# Shaping a nanobody against a Rhodococcus acyl-CoA thioesterase domain

The starting design was a 125-residue nanobody (VHH) set against an acyl-CoA thioesterase domain-containing protein from an unclassified Rhodococcus. All structures and changes in binding were computed, not measured.

Target sequence: MDDDTVVDAPIRRFWFRAEPLGHSAPQNLHRAIVAFASDRSLLPVIAKTRGDLGSAGEQKVASVDHALWFHQDVQIGEWLLYVQDSPHSAARGLGTARGLIYSCTGDLIATVTQQGFRQ

Starting nanobody: QVQLVESGGGVVQPGRSLRLSCAASGSIDSIYFMGWYRQAPGKQRELVASISSTGSIINYADSVKGRFTISRDNSKNTMYLQMNSLKPEDTAVYYCYAYAPEPLSPSVPVLRLYWGQGTQVTVSS

A model of the two together, with the target as the first chain:
């Protein structure tokens, strides 16, 4: 029996893509853009829930680390689904986020983990 | 909402150097990546180099690796391409590009692609 005692843990899901850069863009560039975008969008899931991120005048946003594993090639011009949660969110400012990035056909493209500061 | 203006192109002899600049303005805080493409007459455009907004991720095309260096000066919101040991096959119009999200929000639903107007580089004796 699975234990799902994490009640009201934030989960974010959204689709994203980039305008195509052209047919000669190498896989390294596709992956680099996904890696950078995954870093920028993942921190909000660590932030405390009900609070509106826009209410703070200053936001301390700091990645402690950020890791990705690509399971297959990615095409940034195609829609990608980023599913995010925060399995650990300490009250003392550090939290852990994870993400799964899927192709539009449901294939798992990448797995993402990050630690960062909470607001 | 991002504007890009290239400069620094010109006519040079083989073996010489040029430095291209790309000044960014507008919604520049949202830029994720910038870079350079080039297109020679009768050829497909090709990626030359790219750099992330923090400078932490840099890529080069194999044809320019070791000769070209991409860099950023964030205090001036300007990207540079130092082109050394220029060859006639480097002759092309060089375009600056940038990726930035739309809209300007924490979400990244679509990365928009912005282009400069291009600057001509001609390498000939």
């Amino acid at each position: 029996m699975d234990d799902d005692t994490v009640v009201d843990a934030p989960i974010r899901r959204f689709w994203f893509r980039a305008e195509p850069l052209g047919h000669s863009a190498p896989q390294n560039l596709h992956r680099a853009i996904v890696a950078f975008a995954s870093d920028r969008s993942l921190l909000p899931v660590i932030a405390k829930t009900r609070g509106d991120l826009g209410s703070a005048g200053e936001q301390k946003v700091a990645s402690v680390d950020h890791a990705l594993w690509f399971h297959q090639d990615v095409q940034i011009g195609e829609w990608l689904l980023y599913v995010q949660d925060s399995p650990h969110s300490a009250a003392r400012g550090l939290g852990t986020a994870r993400g799964l990035i899927y192709s539009c056909t449901g294939d798992l493209i990448a797995t993402v983990t990050q630690q960062g500061f909470r607001q | 909402q991002v504007q890009l203006v290239e400069s620094g192109g010109g006519v040079v002899q083989p073996g010489r150097s040029l430095r291209l600049s790309c000044a960014a303005s507008g919604s520049i805080d949202s830029i994720y990546f910038m870079g350079w493409y080039r297109q020679a007459p009768g050829k497909q455009r090709e990626l030359v180099a790219s750099i992330s907004s923090t400078g932490s991720i840099i890529n080069y095309a194999d044809s320019v690796k070791g000769r070209f260096t991409i860099s950023r000066d964030n205090s001036k919101n300007t990207m540079y391409l130092q082109m050394n040991s220029l060859k006639p096959e480097d002759t092309a119009v060089y375009y600056c590009y940038a990726y930035a999200p739309e809209p300007l929000s924490p979400s990244v639903p679509v990365l928009r692609l912005y282009w400069g107007q291009g600057t001509q580089v001609t390498v000939s004796s």

Numbering runs sequentially along each chain, not by an antibody scheme.

The nanobody's CDR1 and CDR2 lay against a target helix, where Phe36 met the binder's Tyr32, Phe33, Ser52 and Thr54. CDR3 ran alongside a target strand, hydrogen bonding to the backbone of Arg17 and Glu19. In the adjoining target loop, Leu21 nestled among framework and CDR3 side chains.

Each step made swaps in the binder and was compared with the baseline, the best design up to that point.

## Step 1: Ile57Tyr

Ile57, in CDR2, only grazed the target's Ala32 and Phe36. The predicted effect of Ile57Tyr on affinity was beneficial, and it entered the baseline.

The tyrosine packed against target Asn28, Leu29 and Ala32 and hydrogen bonded to the backbone of the first two. Its long, hydroxyl-tipped ring probably bridged a gap that isoleucine could not.

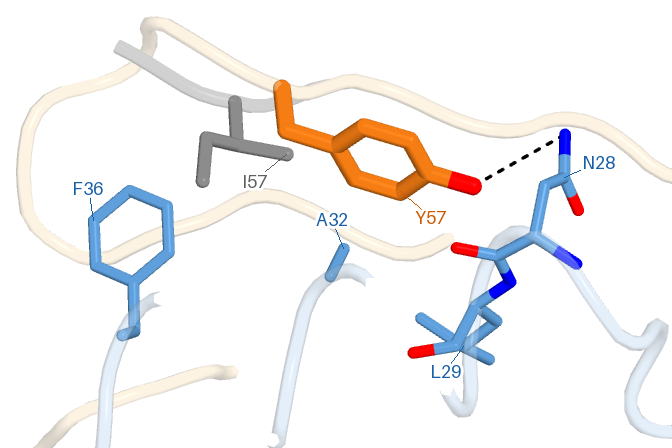
Ile57Tyr beside Asn28, Leu29, Ala32 and Phe36, with the old side chain gray, the new one orange and target residues blue. Each close-up shows one of several predicted models, with close polar atoms joined by dashes; the text follows the consensus of the predictions, so the two can differ.

## Step 2: Tyr57Thr/Val108Ile

Tyr57 lay on the target helix, while Val108 in CDR3 touched the target's Trp79. Tyr57Thr/Val108Ile was a predicted loss for binding.

Ile108 still met Trp79, but Thr57 barely reached Ala32 and made neither hydrogen bond. The shorter side chain at 57 is the likelier cause, although the swaps were not separated.

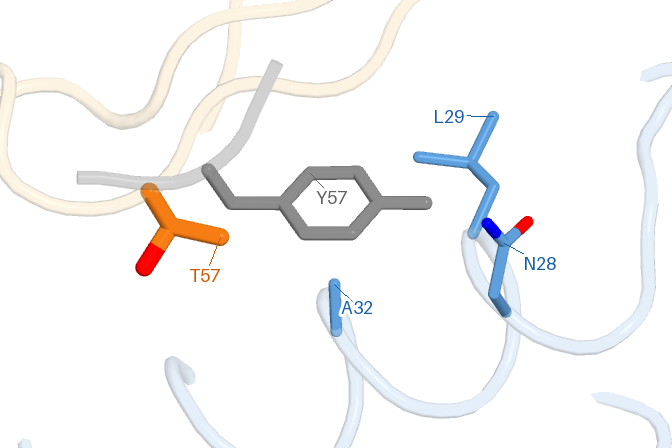
Tyr57Thr with target Asn28, Leu29 and Ala32.

## Step 3: Tyr97Leu/Leu111Gln

In CDR3, Tyr97 leaned on target Leu21, and Leu111 covered Ala18 while its backbone paired with Arg17 and Glu19. As a result of Tyr97Leu/Leu111Gln, much of the predicted affinity was lost.

The variant could not be placed reliably on the target, so its contacts are unknown. A polar amide may be a poor substitute for leucine over a nonpolar patch.

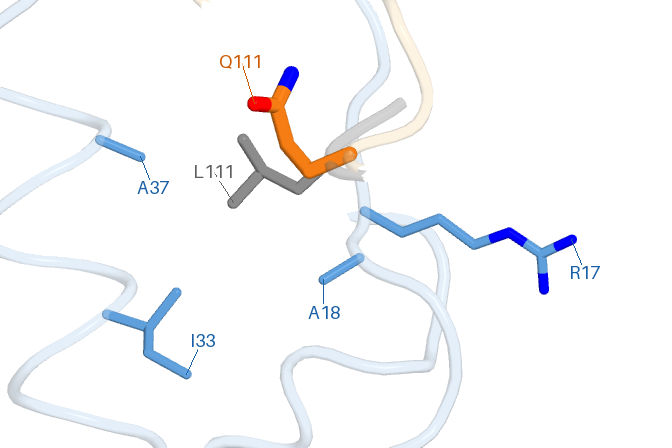
Leu111Gln with target Arg17, Ala18, Ile33 and Ala37.

## Step 4: Asp29Glu/Tyr57Gly

Asp29 in CDR1 brushed the target's Arg40, and Tyr57 held its place at Asn28, Leu29 and Ala32. For Asp29Glu/Tyr57Gly, the computed strength of binding shrank sharply.

No trustworthy binding arrangement emerged. Glycine removes the whole ring and loosens the backbone, plausibly a greater disturbance than lengthening a peripheral acid.

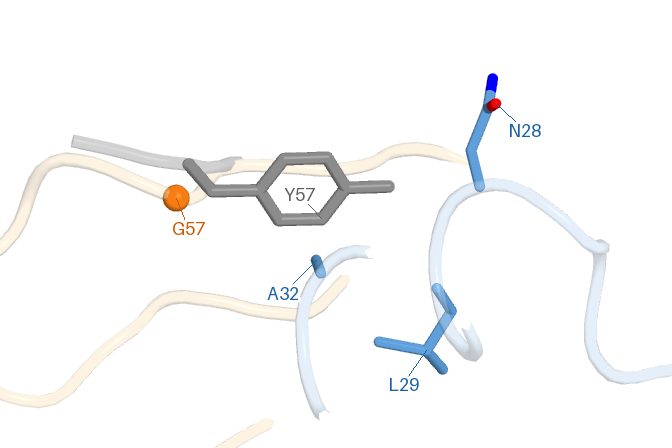
Tyr57Gly with target Asn28, Leu29 and Ala32.

## Step 5: Ile31Glu/Tyr99Ile

Ile31 in CDR1 scarcely met target Arg40. Tyr99 in CDR3 contacted target Ala18, Glu19, Leu21, Ile33 and Ile76, and hydrogen bonded to the Glu19 backbone. Against the target, Ile31Glu/Tyr99Ile was predicted to perform far worse than the baseline.

Its position on the target was uncertain. Either the new charge at 31 or the branched, nonpolar side chain at 99 could have been responsible.

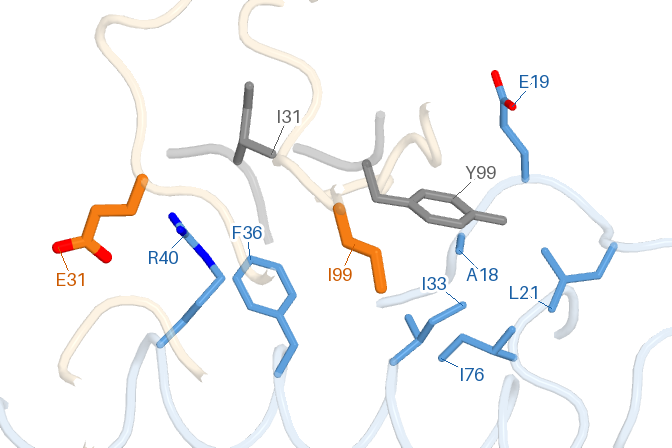
Tyr99Ile and Ile31Glu amid target Ala18, Glu19, Leu21, Ile33, Phe36, Arg40 and Ile76.

## Step 6: Ser30Phe/Ser52Val

Ser30 in CDR1 skimmed the target's Arg40, and Ser52 in CDR2 sat against Phe36. In the modelled complex, Ser30Phe/Ser52Val was an affinity-reducing change.

Phe30 packed on Arg40 and Val52 kept Phe36, but the binder's Tyr57 lost its hydrogen bonds and Ser50 left target Leu29. The added bulk may have nudged CDR2 out of place.

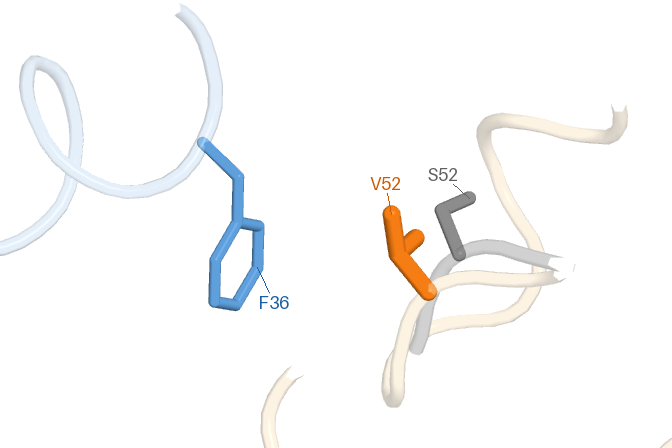
Ser52Val beside target Phe36.

## Step 7: Pro109Val/Leu113His

In CDR3, Pro109 rested on target Phe14, while Leu113 touched Glu19 and Leu21 and hydrogen bonded to Glu19 through its backbone. The expected effect of Pro109Val/Leu113His on affinity was detrimental.

Val109 paired with the backbone of target Trp15 and Arg17, and the binder's Ser107 with that of Trp15. His113, however, no longer touched Leu21. Losing that nonpolar contact may have outweighed the added hydrogen bonds.

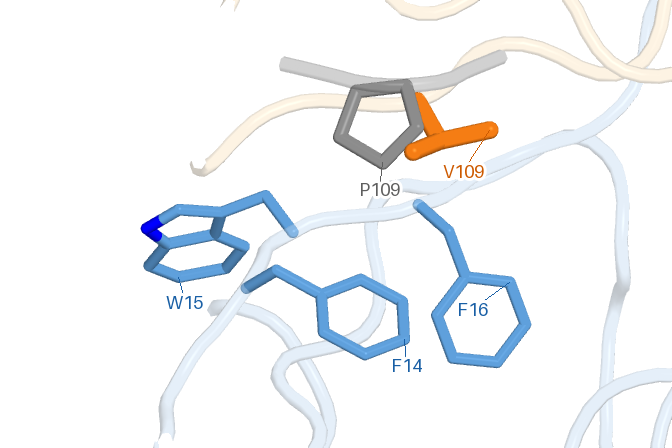
Pro109Val with target Phe14, Trp15 and Phe16.

## Step 8: Val108Ala/Pro109Ser

Val108 touched the target's Trp79, and Pro109 its Phe14. Val108Ala/Pro109Ser was a large predicted gain for binding, and both swaps joined the baseline.

Ala108 met target Trp15, while the binder's Leu104 took up contact with Trp79. Ser109 kept Phe14, and the backbone pairing seen in step 7 returned, now with Leu113 intact. Proline lacks the backbone NH needed to extend a sheet, so replacing it probably helped. The smaller alanine may also have let the loop settle.

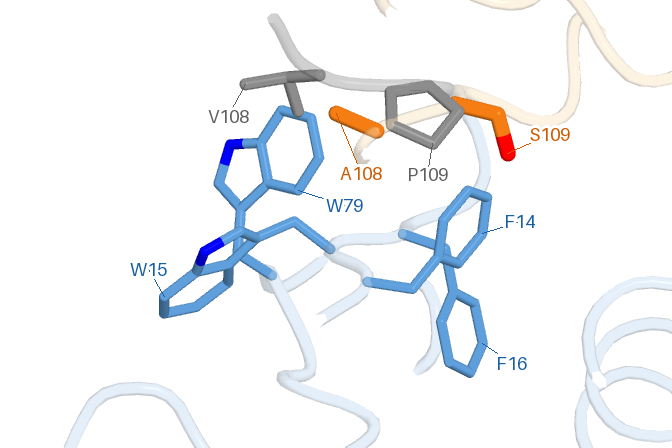
Pro109Ser and Val108Ala with target Phe14, Trp15, Phe16 and Trp79.

## Step 9: Tyr97Leu/Leu113Pro

Tyr97 and Leu113 both touched target Leu21, and the Leu113 backbone hydrogen bonded to Glu19. With Tyr97Leu/Leu113Pro, predicted affinity toward the target was lost.

Both new residues still reached Leu21, but the hydrogen bond vanished, as expected for proline. Since Leu97 allowed a defined complex here, Gln111 becomes the stronger suspect in step 3, though the baselines differed.

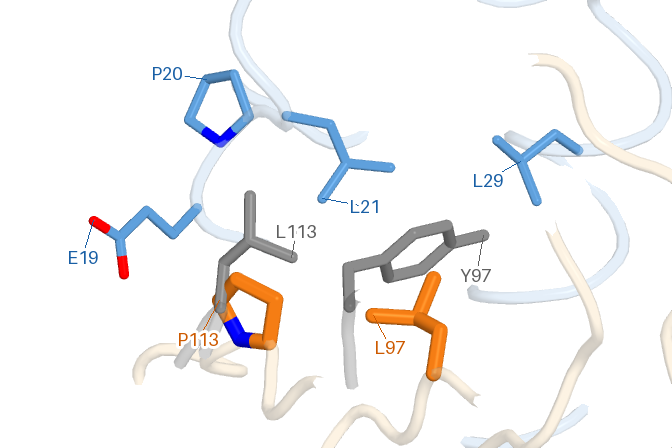
Leu113Pro and Tyr97Leu with target Glu19, Pro20, Leu21 and Leu29.

## Step 10: Tyr32Met/Thr54Ser

Tyr32 in CDR1 lay on target Ala37 and Arg40, and Thr54 in CDR2 on Phe36. For Tyr32Met/Thr54Ser, the modelled strength of binding persisted, and the baseline stood.

Met32 traded Arg40 for Phe36, from which Ser54 drew back. These shifts may have cancelled, or simply mattered little.

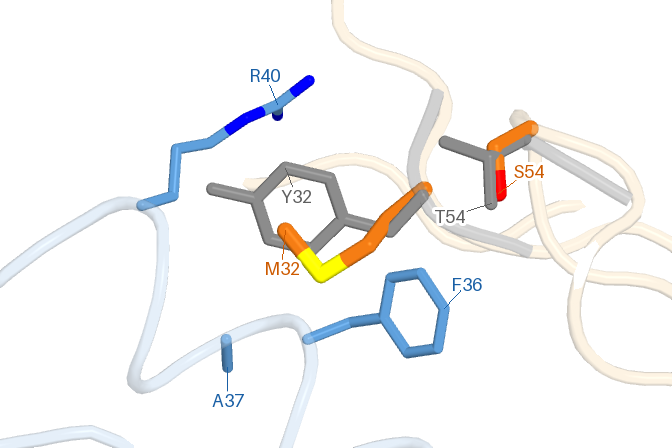
Tyr32Met and Thr54Ser with target Phe36, Ala37 and Arg40.

## Step 11: Tyr32Glu

Tyr32, still against the target's Ala37 and Arg40, was now swapped alone. Tyr32Glu was predicted to perform on par with the baseline and was not kept.

Glu32 made only glancing contact with both and formed no salt bridge to Arg40. The tyrosine ring apparently contributed little.

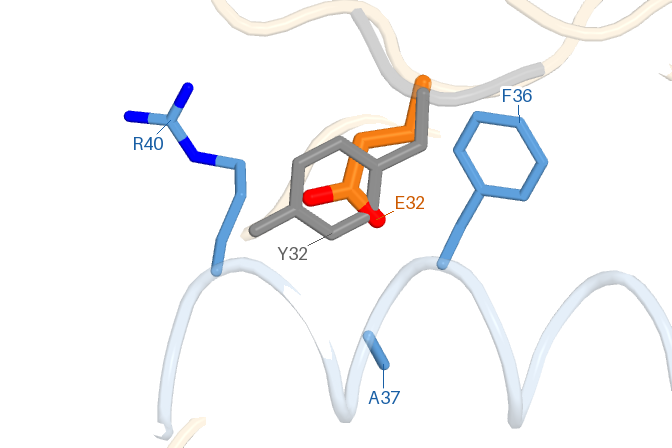
Tyr32Glu with target Phe36, Ala37 and Arg40.

## Step 12: Tyr99Lys

Tyr99 touched target Ala18, Leu21 and Ile33 and hydrogen bonded to the Glu19 backbone. In the computed complex, Tyr99Lys was a strongly affinity-reducing change.

Lys99 lost Ala18 but kept the other partners and the hydrogen bond, while the binder's Ala108 left target Trp15. These modest changes hardly explain so large a drop. Placing a positive charge among nonpolar side chains may have been the real cost.

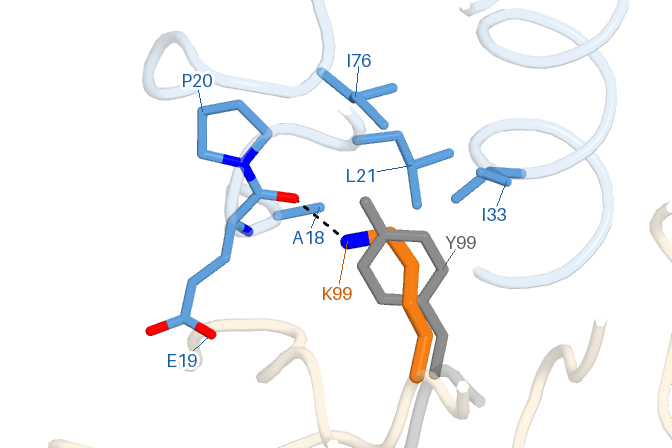
Tyr99Lys amid target Ala18, Glu19, Pro20, Leu21, Ile33 and Ile76.

## Step 13: Tyr99Gln/Ser109Lys

Tyr99 occupied that same site, and Ser109 touched target Phe14 while pairing with Trp15 and Arg17. The predicted effect of Tyr99Gln/Ser109Lys on affinity was beneficial, and both swaps were carried forward.

Lys109 preserved serine's contacts, whereas Gln99 kept only target Ile33. The binder's Tyr37 and Tyr97 stopped packing on Leu21, but its Tyr57 gained Ala35 and Phe36, and its Asn59 reached Leu29. A smaller, uncharged residue at 99 may have let the nanobody reseat on the helix, though neither swap was tested alone.

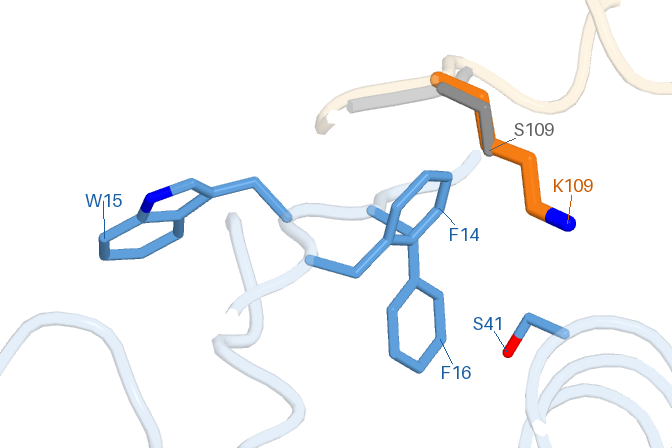
Ser109Lys with target Phe14, Trp15, Phe16 and Ser41.

## Step 14: Ser107Ala/Leu111Lys

The Ser107 backbone paired with target Trp15, and Leu111 covered Ala18 while pairing with Arg17 and Glu19. Ser107Ala/Leu111Lys was a heavy predicted loss for binding.

No dependable complex was obtained. Alanine can make the same backbone bonds as serine, so suspicion falls on Lys111, which, like glutamine earlier, put a polar group in leucine's place.

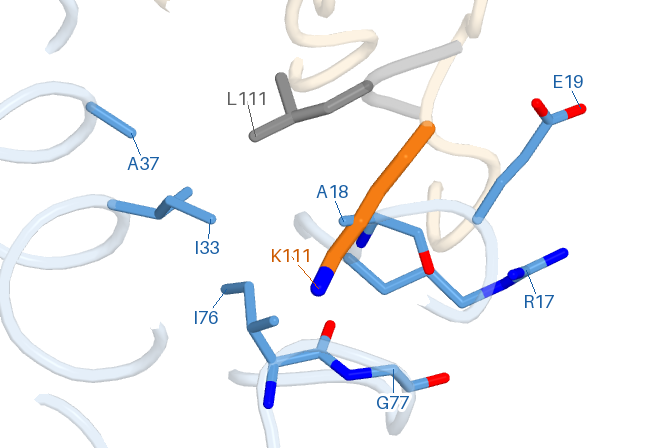
Leu111Lys, laid onto the baseline's pose, with target Arg17, Ala18, Glu19, Ile33, Ala37 and Ile76.

## Step 15: Lys109Gly

Lys109 packed on the target's Phe14 and paired with Trp15 and Arg17. As a result of Lys109Gly, computed affinity fell.

Glycine kept the backbone bonds but lost Phe14, and the binder's Tyr57 slipped off Ala35 and Phe36. A side chain at 109 probably helps both by touching Phe14 and by restraining the strand.

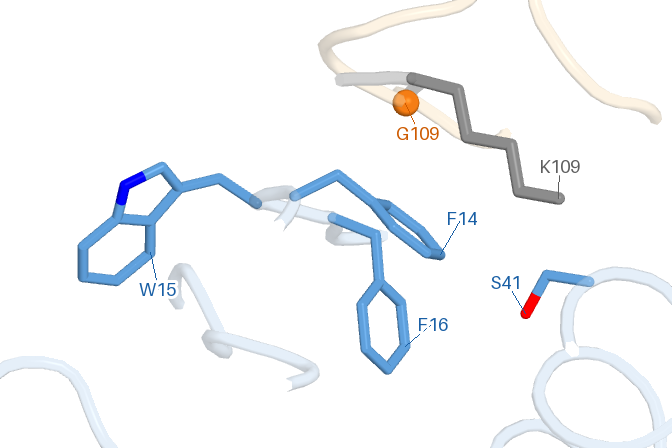
Lys109Gly with target Phe14, Trp15, Phe16 and Ser41.

## Step 16: Pro106Glu/Lys109Ser

Pro106 in CDR3 just brushed target Arg12 and Phe14, and Lys109 lay along the strand as before. For Pro106Glu/Lys109Ser, the expected strength of binding held level, leaving the baseline unchanged.

Glu106 stayed peripheral, and Ser109 matched lysine's contacts. The binder's Tyr57 exchanged target Ala35 and Phe36 for its earlier hydrogen bonds. Lysine's charge therefore seemed dispensable, hinting that Gln99 mattered in step 13.

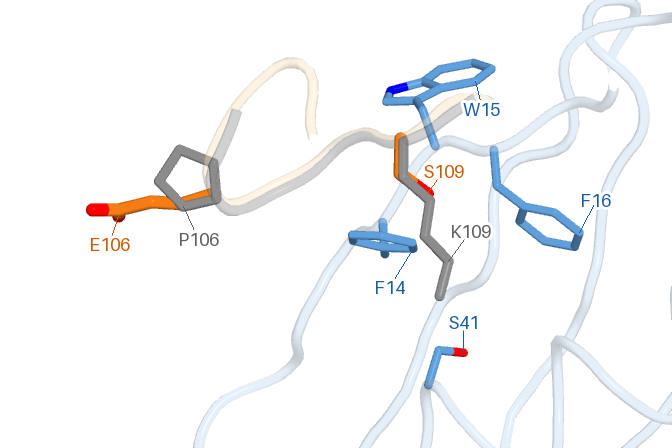
Lys109Ser and Pro106Glu with target Phe14, Trp15, Phe16 and Ser41.

## Step 17: Gln99Tyr/Ala108Val

Gln99 touched target Ile33, and Ala108 lightly met Phe14, Trp15 and Trp79. Gln99Tyr/Ala108Val, which restored two starting residues, was predicted to perform far worse than the baseline.

Tyr99 recovered its broad contacts and hydrogen bond, and Val108 returned to Trp79. Yet the binder's Tyr57 and Asn59 lost the helix contacts gained in step 13. Bulk at either swapped position may have hindered the overall fit, however well it packed locally.

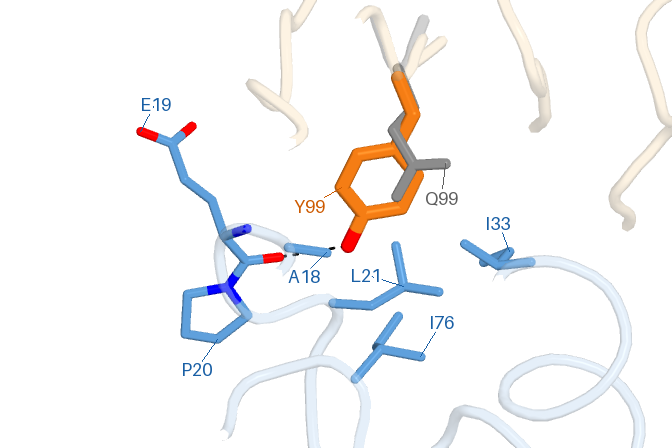
Gln99Tyr amid target Ala18, Glu19, Pro20, Leu21, Ile33 and Ile76.

## The resulting design

The best design came from step 13 and carried Ile57Tyr/Tyr99Gln/Val108Ala/Pro109Lys. It was predicted to bind far better than the start, with a confidently modelled interface.

Final nanobody: QVQLVESGGGVVQPGRSLRLSCAASGSIDSIYFMGWYRQAPGKQRELVASISSTGSYINYADSVKGRFTISRDNSKNTMYLQMNSLKPEDTAVYYCYAQAPEPLSPSAKVLRLYWGQGTQVTVSS

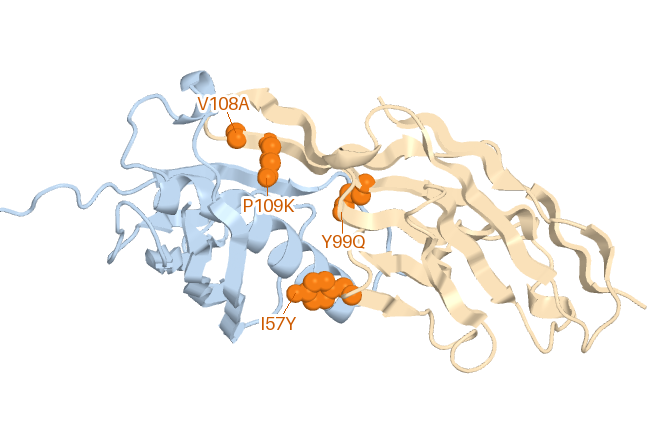
The final complex, with the target pale blue, the binder pale orange and side chains that differ from the start as orange spheres.

## What this target wants from a binder

The predictions favor a CDR3 that pairs with the target's backbone from Trp15 to Glu19, through binder positions 107, 109, 111 and 113. Position 109 suits serine or lysine, which offer both a backbone NH and a side chain for target Phe14. Leucine is favored at 111, over Ala18, and at 113, against Leu21. Small alanine at 108 and neutral glutamine at 99 belonged to the best combination, though neither was isolated.

On the target helix, the predictions favor tyrosine at binder position 57, with Phe33 alongside, covering the face from target Leu29 to Phe36. Binder position 32 appears tolerant, as does 106.

They argue against lysine at 99 and glycine at 109. From paired swaps, they also caution against small residues at 57, polar ones at 111, proline at 109, histidine or proline at 113, and added bulk at 30 and 52 together. Extra local contacts did not by themselves mean stronger predicted binding, and the best design engaged the strand and the helix together.